# Side-chain requirements of a minibinder interface with a HigB family toxin

A surface that mixes nonpolar and charged side chains poses a chemical problem: a binder must cover the former without depriving the latter of water or a polar partner. The site considered here, on a bacterial HigB family toxin of a type II toxin-antitoxin system, is such a surface.

Target sequence: MRVISRKRLKEFWETHPNAETSLLLWYQRSCDAEWQSLVDLRKVFPSADLVGNFTVFNIGGNNYRLITFIDYEYQIVFVRCVLTHAEYDKENWKNDDWFENS

Starting minibinder, 90 residues: SNLSDEEIVEAAFDEMGFEDEELRKMMIKPAIKVKEKYGVSSEKFAKVSADAVEHFAYADDEALESIKKAPKEGEAFILRVFEVSALNVN

Computed backbone of the complex, before any changes:
Amino acid sequence: MRVISRKRLKEFWETHPNAETSLLLWYQRSCDAEWQSLVDLRKVFPSADLVGNFTVFNIGGNNYRLITFIDYEYQIVFVRCVLTHAEYDKENWKNDDWFENS
Amino acid sequence: SNLSDEEIVEAAFDEMGFEDEELRKMMIKPAIKVKEKYGVSSEKFAKVSADAVEHFAYADDEALESIKKAPKEGEAFILRVFEVSALNVN
Repeated sequence: MRVISRKRLKEFWETHPNAETSLLLWYQRSCDAEWQSLVDLRKVFPSADLVGNFTVFNIGGNNYRLITFIDYEYQIVFVRCVLTHAEYDKENWKNDDWFENS
Repeated sequence: SNLSDEEIVEAAFDEMGFEDEELRKMMIKPAIKVKEKYGVSSEKFAKVSADAVEHFAYADDEALESIKKAPKEGEAFILRVFEVSALNVN
């Protein structure tokens, strides 16, 4: 899939070095994949979760959350943000204009 | 304000520091098509353009070059990014 963008992942691991290996692995697998649904995606990332219209990935075990919007029809993964577990629990990421409760 | 649709998109490129001249030229028509298709106001179009352009400003060089190598598929991808931004930006 087209992942847009890798630079948001890099900016996060520059301040959270322990995230780098896991984010790079996620990036490589997502770029090489052609997931047609969340079911397909969960074969590779079993703990991926749909929260409203965002797909949330666990990165570095339970230490980080990667927040994405996935367009399966056009094969695009939009990186919205990367968060620590503590930041994710605050739910401020739901203030993203793209976020929609469903 | 008094900006044309093209000038609004150009301002978004400047705001995001997006300097790739070939891609800037490729993005103008798709952006305007999205504004027309969804009836986006000039004020919202500025926000949509900034949101859409940010994704390309944060893309790596390989991703940007792939868009240029296949212009028809590249323009379709650009159109979709602006479309998703238009549907999601308040």

Binding has not been measured, and every structure and outcome below is a computational prediction. The target's strands present I4, F69, I76 and F78 alongside R2, D71 and R80, while a helix supplies K7, R8 and E11 and a loop supplies D97 and W98. Each step makes one or more substitutions in the binder and is compared with the reference, the best design so far.

## Helices 3 and 5 and the loop after helix 3

Step 1 makes D51A in helix 3, and computed binding goes down sharply. The aspartate lies against target W98 and hydrogen bonds to it, a bond that a methyl side chain cannot form. That loss is a likely cause, although the variant cannot be placed reliably on the target.

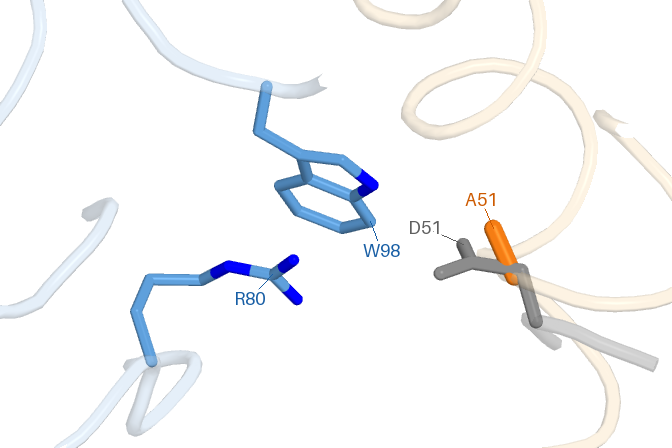
D51A beside target R80 and W98, with the old side chain in gray, the new one in orange and target residues in blue. In every panel, a dashed line is a polar contact in that particular model; the description keeps to bonds found in a majority of the models.

With N88S in helix 5, step 2 sends computed binding down. The asparagine also rests against target W98, and the shorter serine may not reach the ring. The modelled complex is too uncertain to confirm this.

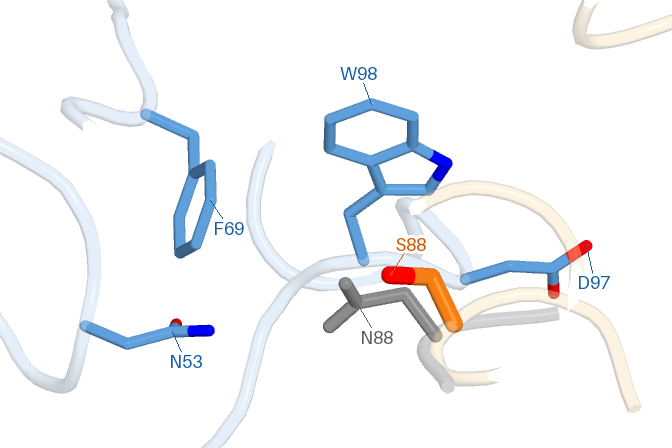
N88S with target N53, F69, D97 and W98.

Step 3, A59V in the loop after helix 3, leaves computed binding about level. Alanine grazes target S5, and valine only brushes I4 and S5, so the added carbons apparently bury little surface. Elsewhere, binder N90 loses its hydrogen bond to target D97. The starting design remains the reference.

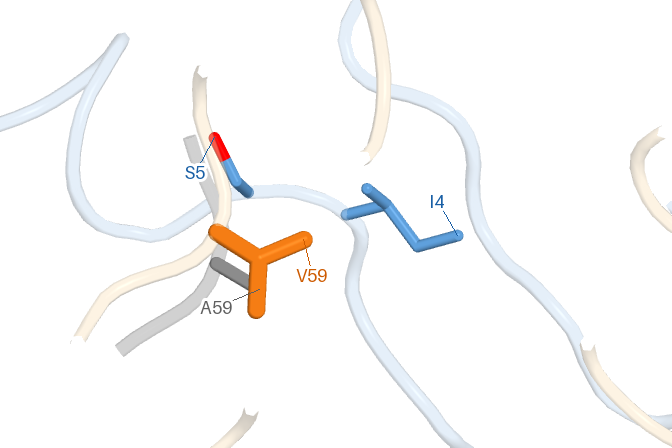
A59V with target I4 and S5.

In step 4, H55N in helix 3, computed binding goes up. Histidine touches target I4, F78 and W98 and hydrogen bonds to target R80, whereas asparagine keeps only I4 and F78. The bond from binder N90 to target D97 also disappears. Lost contacts do not explain a gain, but a smaller polar side chain may fit more easily here. H55N is carried forward.

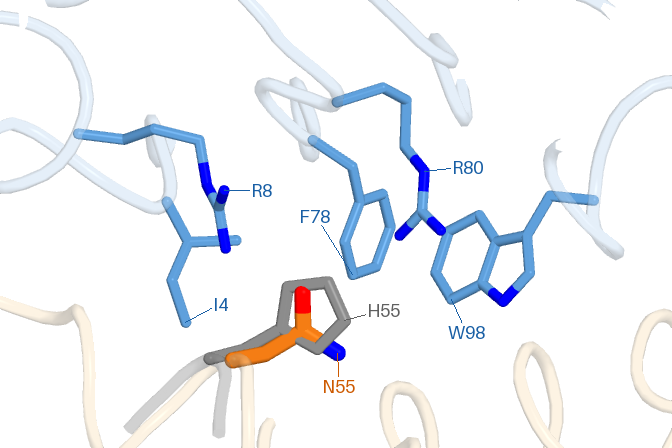
H55N with target I4, R8, F78, R80 and W98.

## The edge facing the target helix

Step 5 introduces Y58W in helix 3, with little change in computed binding. Tryptophan keeps the backbone hydrogen bond to target S5 and the contacts with R8 and E11, and also reaches K7. Covering more of these flexible, charged side chains seems to bring little, and tyrosine stays.

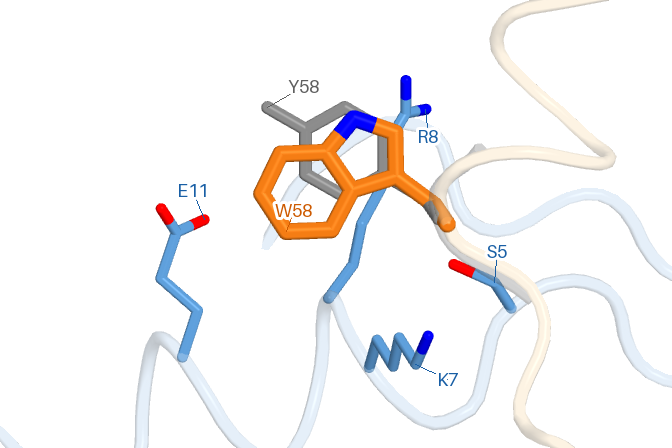
Y58W with target S5, K7, R8 and E11.

After E54Q in step 6, also in helix 3, computed binding holds steady. The salt bridge to target R8 becomes a hydrogen bond, and binder F56 comes against target I4. The charge thus appears dispensable when a polar partner remains. The reference keeps its glutamate.

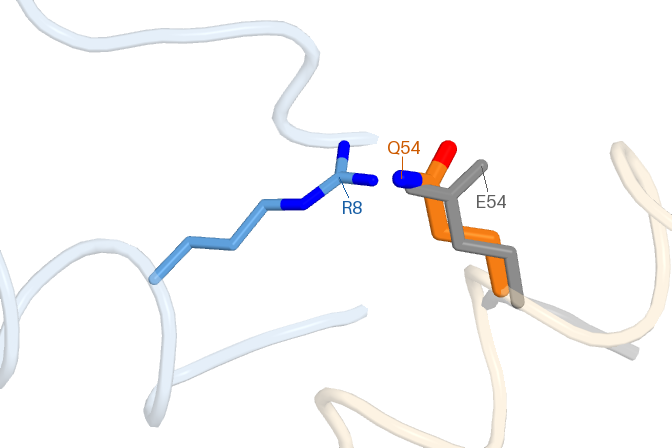
E54Q with target R8.

## The strand surface and its borders

Step 7 makes F77E in helix 5, and computed binding drops steeply. Phenylalanine covers target R2, I4 and I76, while the variant has no dependable bound arrangement. Glutamate probably both removes nonpolar cover and sets a charge beside the isoleucines, where shedding water is costly.

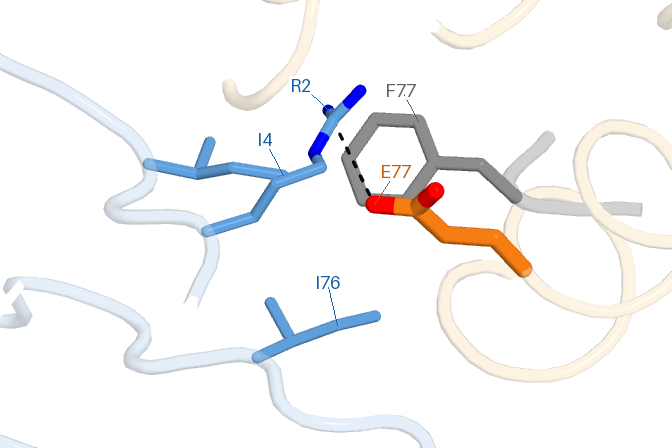
F77E with target R2, I4 and I76.

Step 8 combines Y58N/V84A/N88Y across helices 3 and 5, and computed binding goes down. Binder N58 keeps the backbone bond to target S5 but leaves R8 and E11. Binder A84 still touches target W98 but gives up F69 and F78, while Y88 adds target F69 and N101 to its W98 contact. Uncovering the aromatic rings beneath position 84 is a plausible cost, but the substitutions cannot be separated.

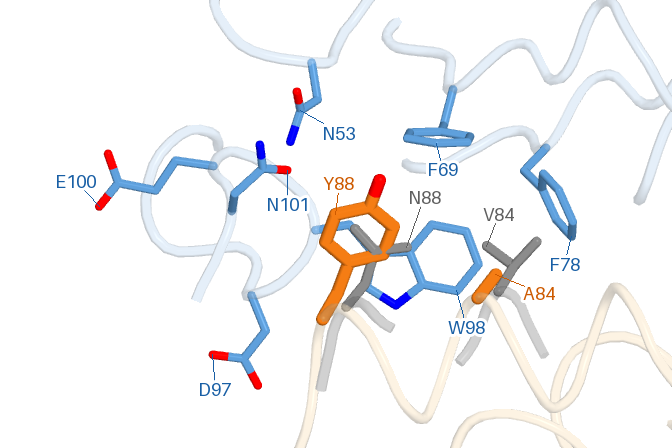
N88Y and V84A with target F69, F78, W98, N101 and their neighbours.

Y58F, in step 9, leaves computed binding essentially unchanged. Phenylalanine reproduces the backbone bond to target S5 and the contacts with R8 and E11, suggesting that the tyrosine hydroxyl contributes little. The substitution is not kept.

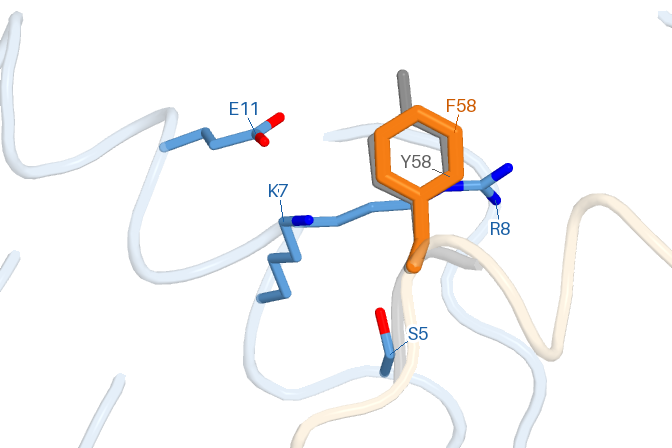
Y58F with target S5, K7, R8 and E11.

Step 10 places S85M in helix 5, and computed binding falls a long way. Serine only skims target W98, and the methionine variant has no trustworthy placement. A light contact need not mean free space, and the longer side chain may crowd the interface.

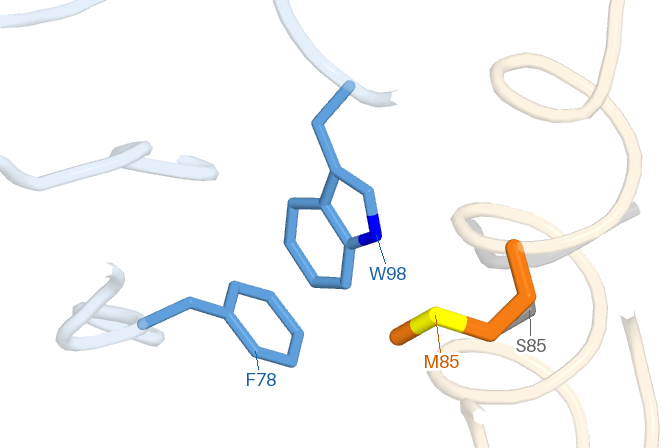
S85M with target F78 and W98.

In step 11, M16E/M27I/N55Y brings computed binding down. Binder positions 16 and 27, in helices 1 and 2, have no persistent target contact before or after. Y55 keeps target I4 and F78 and adds R8, W98 and a hydrogen bond to target R80. However, binder D51 loses both its bond and its packing with target W98, and binder Y58 leaves target R8. The ring may displace more useful interactions, though the other substitutions could also affect the fold.

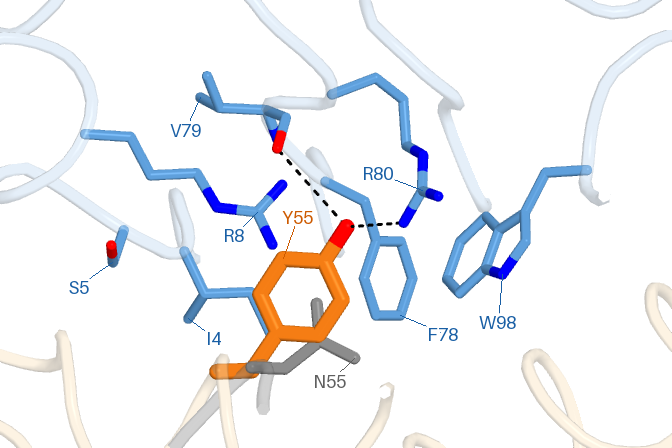
N55Y with target I4, R8, F78, R80, W98 and their neighbours.

Step 12 makes A63F in helix 4, and computed binding goes up. Alanine has no lasting contact with the target, whereas phenylalanine reaches R2 and I4. The ring probably extends the cover that binder F77 gives to these same residues, since the arginine stem offers nonpolar surface too. A63F joins H55N in the reference.

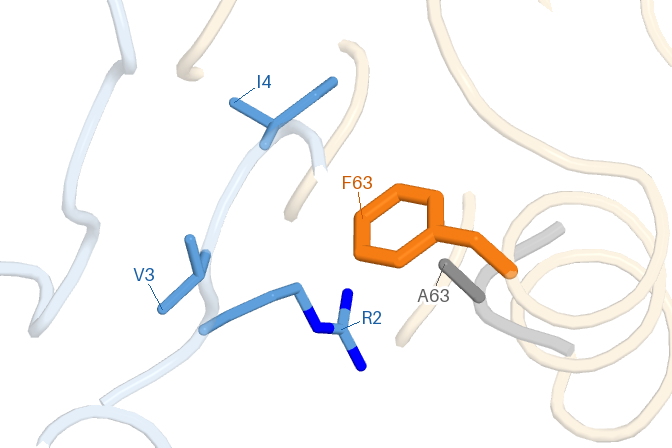
A63F with target R2, V3 and I4.

With N55F in step 13, computed binding goes down markedly. Phenylalanine retains target I4 and F78 and adds W98 and a backbone hydrogen bond to S5, while binder Y58 gains target K7. These contacts do not account for the decline. Since the histidine and tyrosine designs also trail their asparagine counterparts, a ring may be too bulky here.

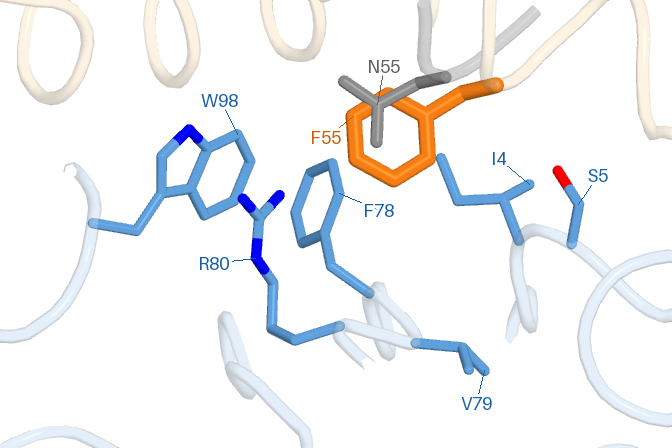
N55F with target I4, S5, F78, V79, R80 and W98.

## The tryptophan loop and the isoleucine patch

Step 14 introduces Y58H/E62D/N88H, and computed binding rises. Binder H58 keeps the backbone bond to target S5 and the R8 contact but releases E11. Position 62, in helix 4, engages the target steadily in neither form. Binder H88 spans target F69 as well as W98, which may improve the aromatic packing, although no substitution is isolated. All three enter the reference.

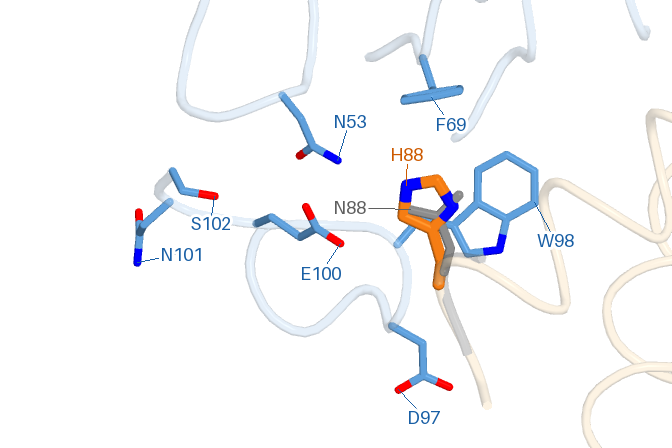
N88H with target F69, W98 and their neighbours.

In step 15, D51R/F77E/R80M in helices 3 and 5 drives computed binding far down. R51 lies against target D97 and W98 without the aspartate's hydrogen bond. E77 forms a salt bridge with target R2 but abandons I4 and I76. M80 keeps target Y74 while losing I76 and the salt bridge to D71.

Nearby, binder E54 and N55 gain polar contacts with target R80, and binder E83 meets target Y74. Binder K47 loses its salt bridge to target D97, and N55 leaves target I4. The new pairings apparently cannot replace what is lost, in keeping with steps 1 and 7, though the share due to R80M is unknown.

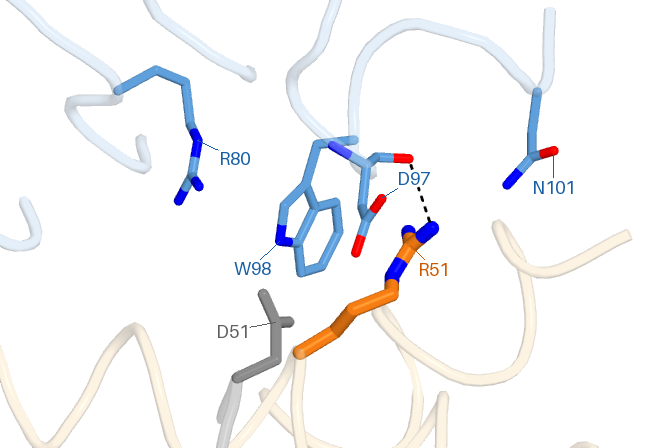
D51R with target R80, D97, W98 and N101.

Step 16, D51V/F77R/L87F, also lowers computed binding greatly, and the variant's contacts cannot be assigned reliably. Valine cannot supply the aspartate's hydrogen bond to target W98, and arginine puts a charge where phenylalanine covers target R2, I4 and I76. Either could be costly. Binder L87, in helix 5, has no stable target contact, and the effect of replacing it is unresolved.

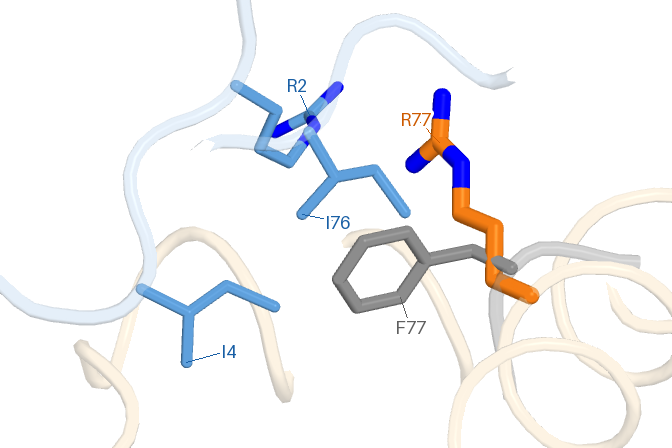
F77R with target R2, I4 and I76.

## Helix 2 behind the interface

Step 17 makes M27A in helix 2, and computed binding goes up. Neither side chain holds a contact with the target, so the effect is presumably indirect, perhaps through a shift in helix packing. Binder A59 gains a backbone hydrogen bond to target K7, and binder D60 hydrogen bonds to target Y27 and the backbone of R6. Binder N55 and F63 both lose target I4. M27A is retained.

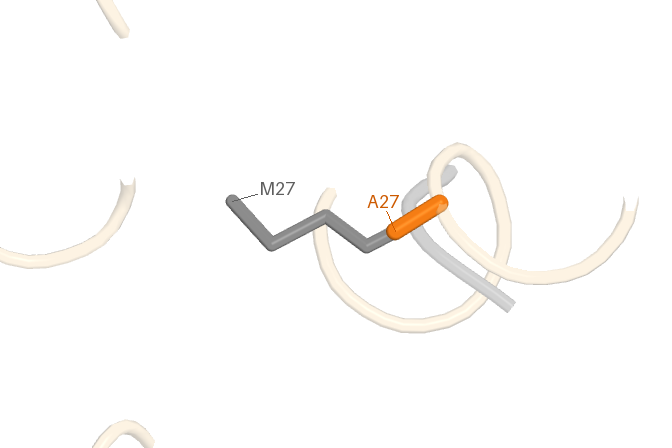
M27A, with no target residue near enough to be drawn.

## The interface as a whole

The best design carries M27A/H55N/Y58H/E62D/A63F/N88H. Its computed binding is far above that of the starting design, and its interface is predicted with confidence.

Final sequence: SNLSDEEIVEAAFDEMGFEDEELRKMAIKPAIKVKEKYGVSSEKFAKVSADAVENFAHADDDFLESIKKAPKEGEAFILRVFEVSALHVN

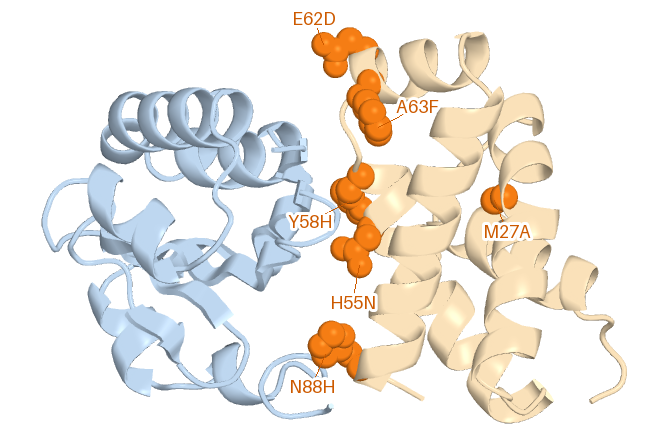
The final complex, with the target in pale blue, the binder in pale orange and side chains that differ from the start as orange spheres.

The predictions favor nonpolar cover over the target's strands and W98. Binder F77 lies across target R2, I4 and I76, supported by F63 at R2, while binder V81, V84 and H88 together cover target F69, F78 and W98. They also favor a hydrogen-bonding aspartate at binder position 51, a compact asparagine at 55 and alanine at 27, away from the contact surface.

Around this centre, binder K47, E54, D61 and R80 pair with target D97, R8, K7 and D71, respectively, and the loop at A59 and D60 adds hydrogen bonds. Parts of this rim are tolerant: position 54 accepts glutamine, and 58 accepts several aromatic side chains. The predictions disfavor charge at 77, loss of the aspartate at 51, rings at 55, a long side chain such as methionine at 85, and serine at 88.